Editing a minibinder against a gamma-soluble NSF attachment protein

How does a small protein cover a helical surface where aromatic and aliphatic side chains lie close to charged ones? It has to shield nonpolar groups from water without stranding a charge or crowding a neighbour. That is the problem posed by this site on the gamma-soluble NSF attachment protein from Chloroflexota. Every structure and outcome here is computed, with a score of the predicted interface standing in for an experiment.

Target sequence: MDDWKKLHVEGIQHYRAKRYAVAVQSFEAACRAAEQAGERHHLAEVLNDLGVAWRELGEWDAAQRALEAAYTLFGELQDTRGQAQALGNLASVHEGRGDYAAAAEAYRESAQMFEALGESELAMYTRQALSRLHLEHKQWLTAIAAYEEGIEAMPDRSLKKKVLQQLMQLPGRWLLGGR

Starting minibinder, 67 residues: SKTIEELIDELAEAVDDVDEEAVKEIQEQLEEAAQTSDDRKKVFKLIFKIIKKALEKSKRKKKKKKQ

Predicted starting complex, target first:
């Protein structure tokens, strides 16, 4: 078995066992070996898995860089299925860091790519993730509106009214500002 | 540094004390501490719990006043 194949399989085994830091080490070694061997398509596959492992560690910047590299390399190789997969994983990274707008856009584009490829099951799963994201966002907006109405109903002379209005600014900034 | 749980406890106290400046300062610290979507969801739920409790206290005071 080639070095990069063995290292990739080891990374997957560690990932499935939820040993994500060790999986990253194996995937990084697999990337180096695949690059040295000139195995560009396998490099793209390992970069995608590396990005997913970084995501599980909450290392958003590292996850994004790996997945963007996979997306670009799959594009150069004209592997649209691989591109759609990397983009869907990138959407989940944006979702994990709380970037609703970027997550929604990436999920939508990935689903469209899978649909164009006839990948009905992958498109369905991607659209389910997008629907979940939209529903959750709407639920939080609805909750904010309800609490704001409750606070507004308090007497204007209430000492607590102003403090509660201040308290609501953080949920508002996070959800409406797209941070 | 302080955890999200510690900051929420301080926030609840600042709300009970009607300390607007403390609420602003603690919210800034929460913004720095909550770096994931899961962190933010946790903070949302806890802030809403504080608001709900305060609104319930306001309703009880209104009811006593009417009696």
């Amino acid at each position: 078995m080639d070095d990069w194949k063995k290292l990739h399989v080891e990374g997957i085994q560690h990932y499935r066992a939820k040993r994500y830091a060790v999986a990253v080490q194996s995937f990084e070694a697999a990337c180096r070996a695949a690059e040295q061997a000139g195995e560009r398509h396998h490099l793209a596959e390992v970069l995608n898995d590396l990005g997913v492992a970084w995501r599980e560690l909450g290392e958003w910047d590292a996850a994004q860089r790996a997945l963007e590299a996979a997306y670009t390399l799959f594009g150069e190789l004209q592997d649209t299925r691989g591109q759609a997969q990397a983009l869907g994983n990138l959407a989940s990274v944006h979702e994990g860091r709380g970037d609703y707008a970027a997550a929604a856009e990436a999920y939508r584009e990935s689903a469209q790519m899978f649909e164009a490829l006839g990948e009905s099951e992958l498109a369905m799963y991607t659209r389910q993730a997008l629907s979940r994201l939209h529903l959750e966002h709407k639920q939080w907006l609805t909750a904010i509106a309800a609490y704001e109405e409750g606070i507004e109903a308090m007497p204007d002379r209430s000492l607590k009214k102003k403090v509660l209005q201040q308290l609501m600014q953080l949920p508002g900034r996070w959800l409406l500002g797209g941070r | 540094s302080k955890t999200i749980e510690e900051l929420i406890d301080e926030l609840a106290e600042a709300v009970d004390d009607v300390d607007e400046e403390a609420v602003k300062e603690i919210q800034e610290q929460l913004e720095e501490a909550a770096q994931t979507s899961d962190d933010r969801k946790k903070v949302f739920k806890l802030i809403f719990k504080i608001i709900k409790k305060a609104l319930e206290k306001s309703k009880r005071k209104k009811k006593k006043k009417k009696q």

Each step edits the binder and is compared with the parent, the best design so far.

Problem: What happens with Leu30Lys in helix 2 and Ala54Gln in helix 3?

Solution: The variant ranks far lower, and the parent stays. Leu30 grazes the target's Leu170 and Trp174, while Ala54 rests against its Leu164. The variant cannot be placed reliably, so its contacts are unknown. Long polar side chains may suit these nonpolar surroundings poorly, but either edit could be responsible.

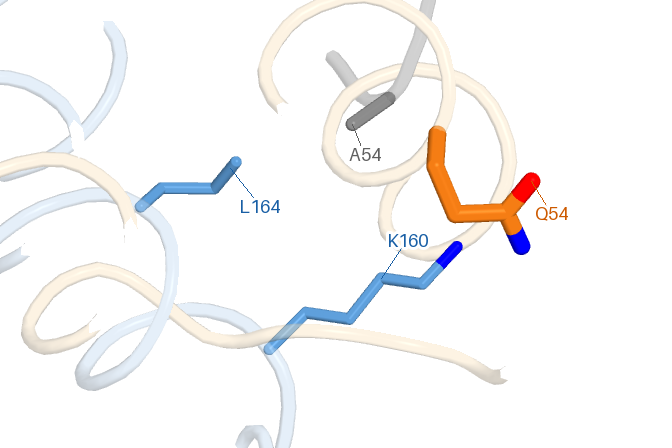
Ala54Gln, laid onto the parent's pose near target Lys160 and Leu164, with the old side chain gray, the new one orange and target residues blue. In every panel, a dashed line is a polar contact in that particular model; only those that persist from model to model count as bonds in the text.

Problem: How do Ala34Met, in the loop before helix 3, and Lys52Glu, within that helix, fare?

Solution: Computed binding is about unchanged, and neither is kept. Position 34 trades the target's Trp174 for its Leu170. Glu52 hydrogen-bonds to target Tyr147, which the lysine only brushes. Losses elsewhere, including binder Thr36 leaving target Trp60, may offset the gains.

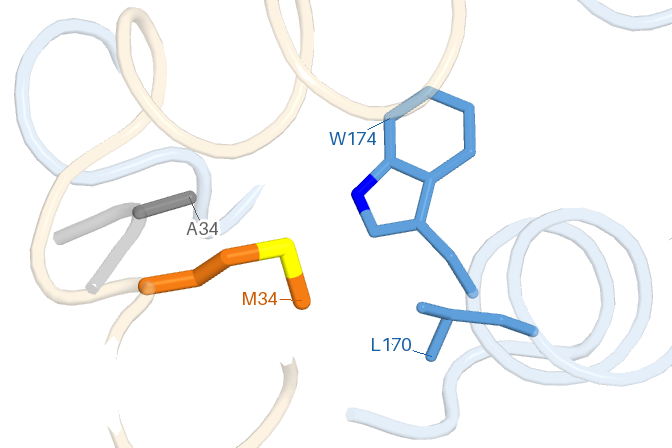
Ala34Met beside target Leu170 and Trp174.

Problem: What follows from Val18Ala in the first loop and Phe48Leu in helix 3?

Solution: The pair is predicted to weaken binding and is dropped. Phe48 nestles among the target's Trp140, Ala143, Ile144, Tyr147 and Met168, whereas leucine misses Ala143 and Ile144. Ala18 keeps target Leu159 but loses Val163. The smaller side chains probably cover less nonpolar surface.

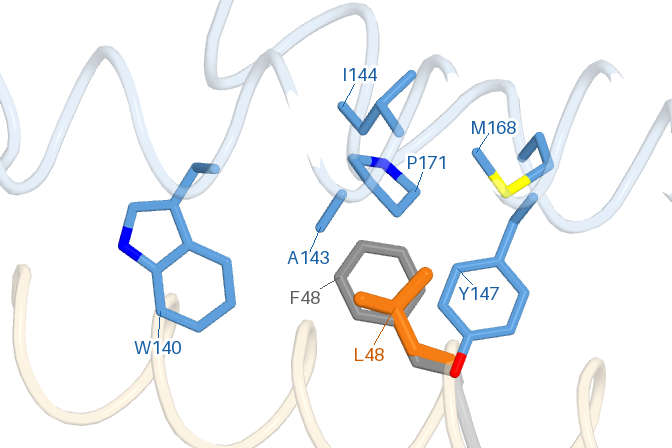
Phe48Leu among target Trp140, Ala143, Ile144, Tyr147 and Met168.

Problem: Where do Asp16Ala in helix 1 and Leu30Met leave the design?

Solution: It ranks about level with the parent, which stays. Alanine gives up a salt bridge to target Lys160, while Met30 settles against target Leu170. Either the bridge is worth little, as is common for exposed ion pairs, or the methionine compensates.

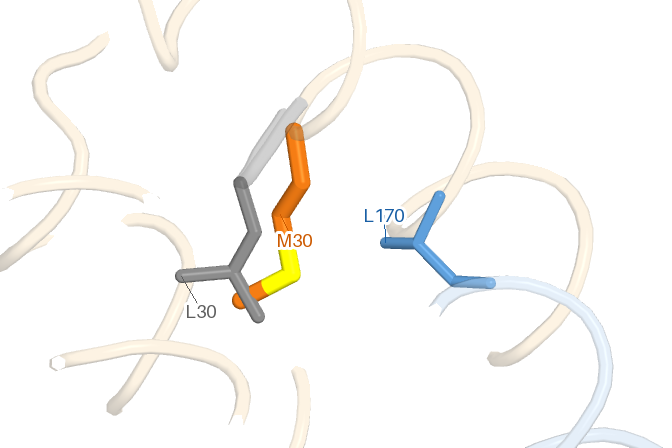
Leu30Met next to target Leu170.

Problem: What about Glu31Leu in helix 2 with Lys62Arg near the end of helix 3?

Solution: The edits are predicted to be tolerated, without a gain to carry forward. Leu31 retains the target's Leu170 and Trp174 but cannot form the salt bridge to its Arg173, which binder Glu28 takes over. Lys62 skims target Ala153, and arginine finds no lasting partner.

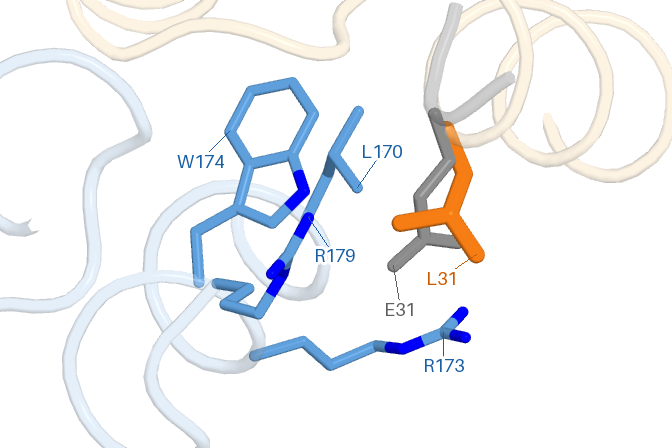
Glu31Leu with target Leu170, Arg173 and Trp174.

Problem: Suppose helix 3 receives Phe48Trp and Ser58Tyr. What then?

Solution: Computed binding goes down, so the parent stands. Trp48 meets the same target residues as phenylalanine, and Tyr58 lies against the target's Met154 and Pro155, where serine makes little contact. However, binder Asp16 loses target Lys160, and binder Arg40 loses target Arg179. The added bulk may shift the binder, although the contacts at the edited positions do not explain the decline.

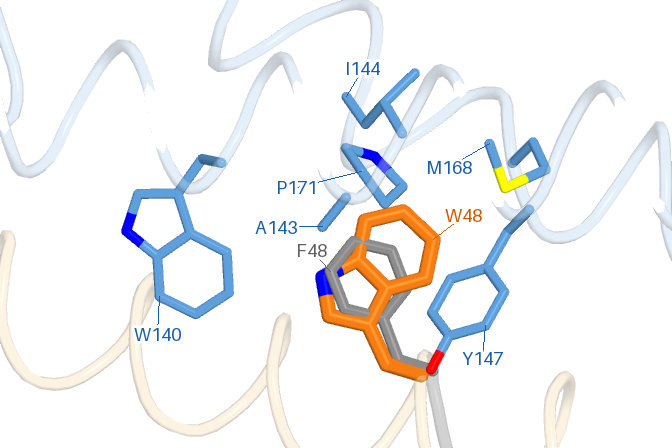
Phe48Trp among target Trp140, Ile144, Tyr147 and Met168.

Problem: How does the binder respond to Glu20Gly in helix 2 and Lys62Glu?

Solution: The score hardly moves, and both are set aside. Glycine removes the salt bridge to target Lys162, while Glu62 forms one with target Arg157. One ion pair may substitute for the other.

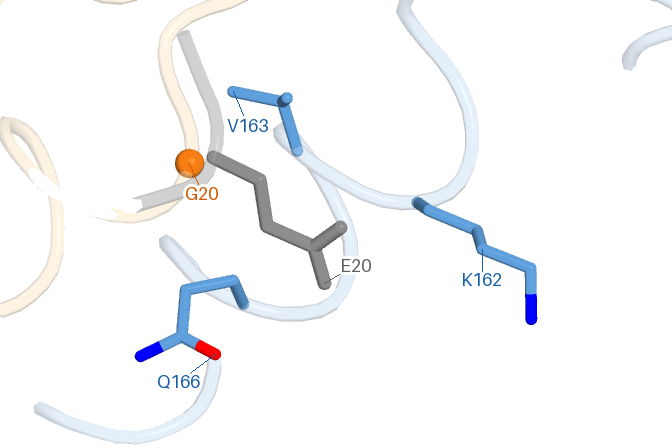
Glu20Gly near target Lys162, Val163 and Gln166.

Problem: What do Phe48Val and Ile51Leu, a turn apart in helix 3, do together?

Solution: The variant is inferior by the score and is discarded. Val48 reaches only Tyr147 of the target patch that phenylalanine covers. Leu51 stays well engaged, exchanging target Leu167 for Leu164. The missing ring is the likelier cause, though it is not tested alone.

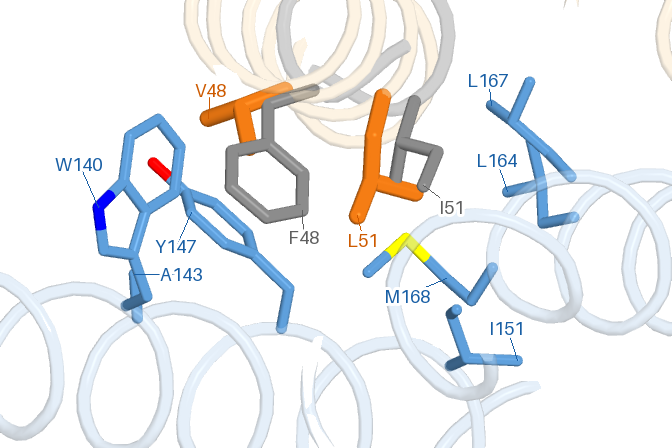
Phe48Val and Ile51Leu with target Trp140, Tyr147, Ile151, Leu164, Leu167 and Met168.

Problem: What comes of Arg40Val and Lys52Pro, both in helix 3?

Solution: They are predicted to be severely damaging and are not kept. In the parent, Arg40 leans on the target's Trp174 and hydrogen-bonds to its Arg179 backbone. No dependable arrangement emerges for the variant. Valine cannot make that side-chain bond, and proline, lacking an amide hydrogen, may disrupt the helix.

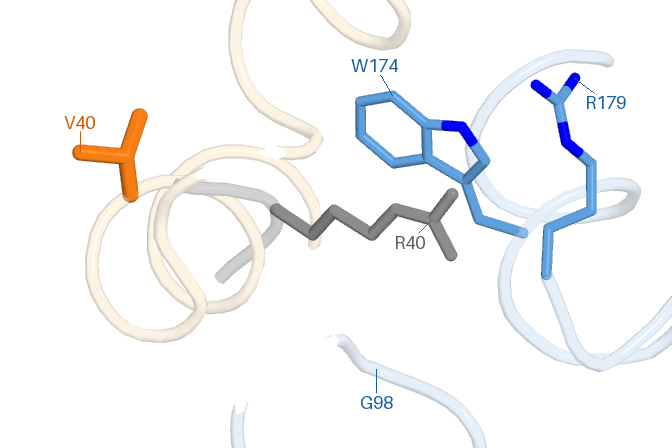
Arg40Val, laid onto the parent's pose, near target Gly98, Trp174 and Arg179.

Problem: How do Glu20Ser and Lys52Arg compare with the parent?

Solution: They rank about the same, so nothing is adopted. Position 20 exchanges its salt bridge with target Lys162 for a backbone hydrogen bond to target Gln166, and Arg52 hydrogen-bonds to target Tyr147. Binder Gln27 loses a hydrogen bond to Gln166. These polar exchanges appear to balance.

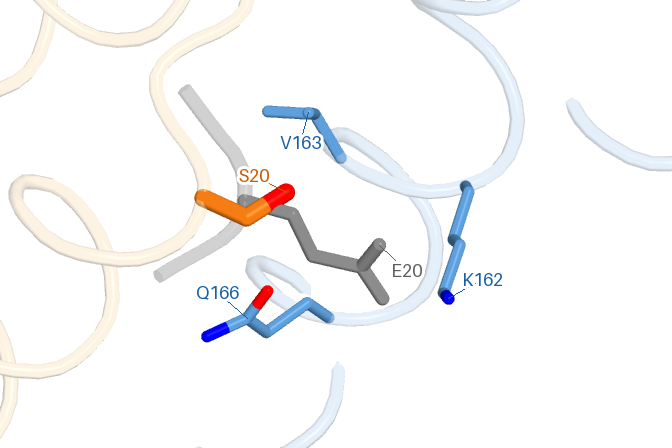
Glu20Ser near target Lys162, Val163 and Gln166.

Problem: What is the effect of Glu20Phe together with Phe44Met in helix 3?

Solution: Computed binding goes up, and this variant becomes the parent. Phe20 forgoes the salt bridge but spreads across the target's Lys162, Val163 and Gln166. Lysine and glutamine have hydrocarbon stems that a ring can cover. Met44 keeps the old ring's target partners, Trp140, Pro171, Trp174 and Leu175, while binder Ile47 gains target Leu170. Wider coverage at 20, a more flexible fit at 44, or both could account for the gain.

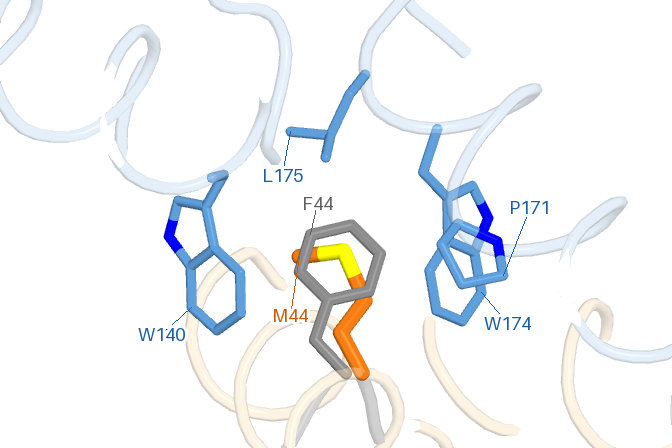
Phe44Met among target Trp140, Pro171, Trp174 and Leu175.

Problem: On this parent, what do Val18Asp and Phe20Ile bring?

Solution: Predicted binding holds steady, and the parent is retained. Ile20 touches the same target residues as phenylalanine, suggesting that aromaticity is not essential there. Asp18 stays against target Leu159 and replaces valine's contact with target Lys160 by a salt bridge.

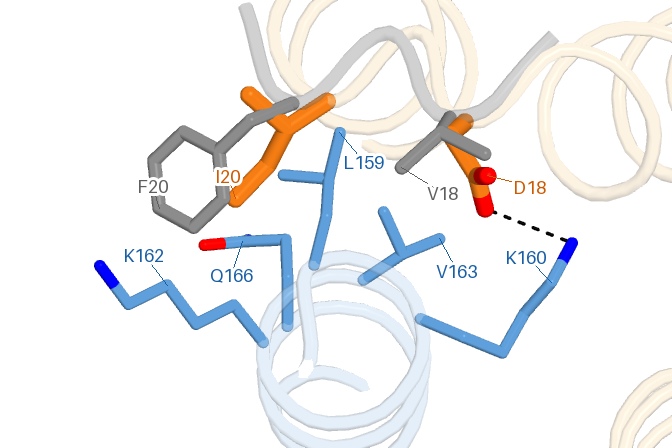
Val18Asp and Phe20Ile with target Leu159, Lys160, Lys162, Val163 and Gln166.

Problem: What happens when the loops receive Val18Ile and Ala34Asn?

Solution: The pair is neutral by the score and is left behind. The longer Ile18 adds target Val163 to Leu159 and Lys160, and Asn34 sits against target Trp174 as alanine does. An extra contact need not raise predicted affinity.

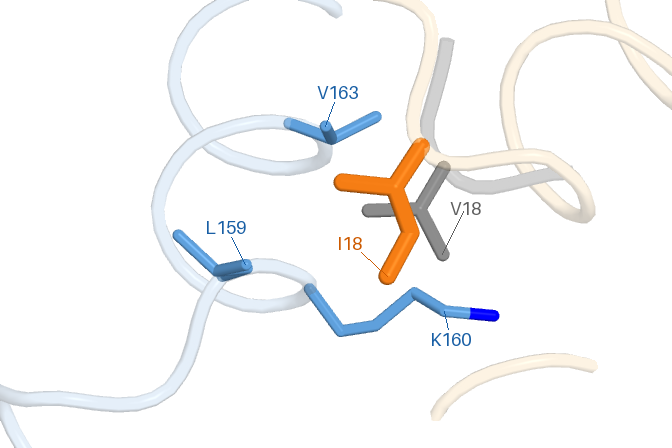
Val18Ile beside target Leu159, Lys160 and Val163.

Problem: How do Glu31Gln in helix 2 and Leu55Val in helix 3 turn out?

Solution: Computed binding stays much the same, and the parent continues. Gln31 hydrogen-bonds to the target's Arg173 and Trp174, while binder Glu28 again picks up the salt bridge. The shorter Val55 withdraws from the target's Gly150 and Ile151 and only skirts its Met154 and Leu164. New contacts from binder Gln27 and Leu30 to target Leu170 may make up the difference.

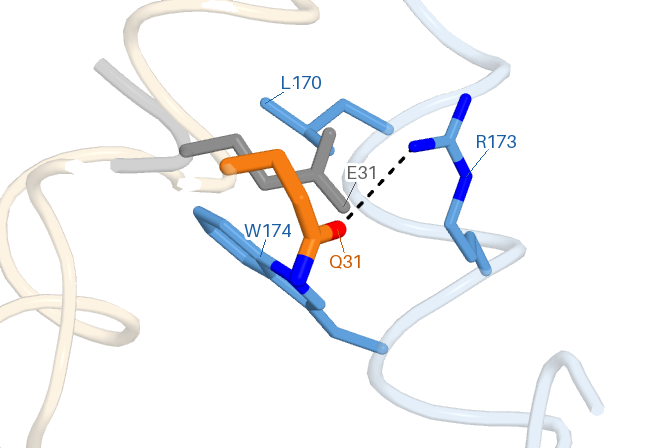
Glu31Gln with target Leu170, Arg173 and Trp174.

Problem: What of Thr36Phe and Ser37Ala, where the loop enters helix 3?

Solution: They are predicted to strengthen binding, and both pass into the new parent. Phe36 keeps threonine's contact with target Trp60 and extends to target Arg97. Ala37 preserves the hydrogen bond to target Gly96, which joins the backbones and needs no serine hydroxyl. Aromatic rings pair well with tryptophan and arginine, so Phe36 is a plausible source of the gain, but alanine's preference for helices may also contribute.

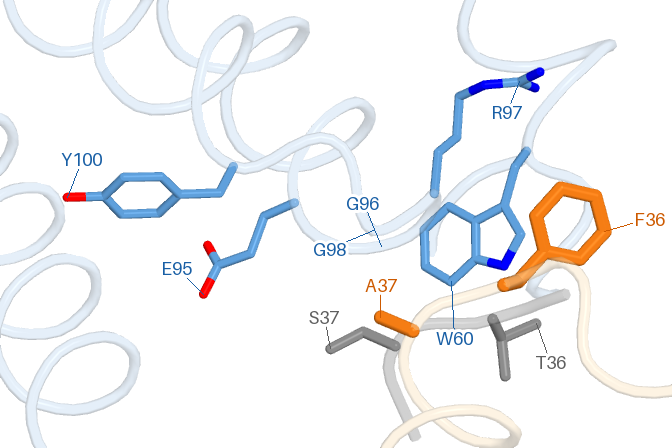
Thr36Phe and Ser37Ala near target Trp60, Gly96 and Arg97.

Problem: What results from Asp19Ser in the first loop and Leu30Ile?

Solution: The variant ranks lower, and the parent stays. Position 19 remains at the fringe of target Val163, while Ile30 engages target Leu170 more than leucine does. These contacts do not explain the loss. Isoleucine's branching near the backbone may suit helix 2 poorly, or aspartate may help stabilize the start of that helix.

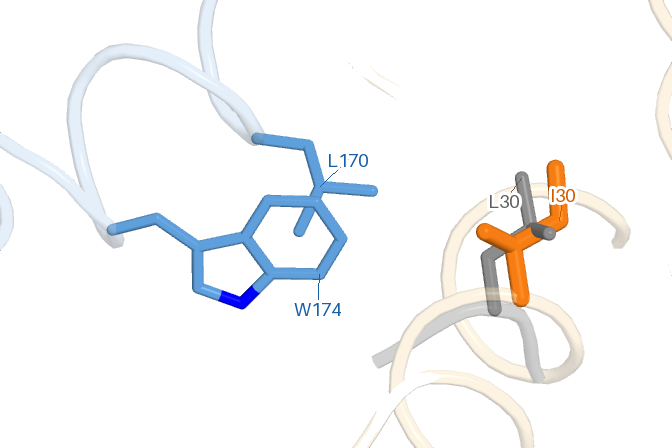
Leu30Ile beside target Leu170 and Trp174.

The best design overall carries Glu20Phe, Thr36Phe, Ser37Ala and Phe44Met, and is far superior to the start by the score.

Final sequence: SKTIEELIDELAEAVDDVDFEAVKEIQEQLEEAAQFADDRKKVMKLIFKIIKKALEKSKRKKKKKKQ

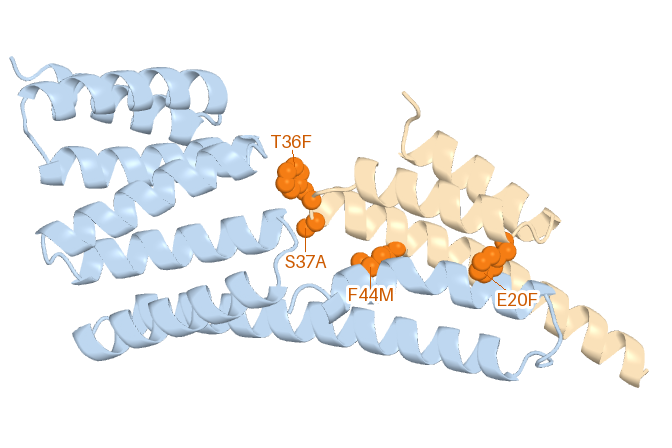
The final complex, with the target pale blue, the binder pale orange and the side chains that differ from the start as orange spheres.

What, then, does this target want? The predictions favor a nonpolar face on binder helix 3, with Met44, Ile47, Phe48 and Ile51 covering the target's surface around Trp140, Tyr147, Leu167, Met168 and Trp174. Phenylalanine looks the best fit at 48, since variants with leucine, valine or tryptophan all rank lower, although each carries another edit. Binder Gln27 adds hydrogen bonds to the target's Gln166 and Leu167 backbone.

Around that core, the favored combinations put a sizeable hydrophobe at 20 with methionine at 44, and an aromatic ring at 36 with alanine at 37. Binder positions 18, 31, 34 and 62 accept varied side chains, and the salt bridges tested appear replaceable. The predictions argue against proline within helix 3, loss of Arg40, lysine or isoleucine at 30, serine at 19 and a long polar residue at 54, with the caution that each warning rests on a pair of edits.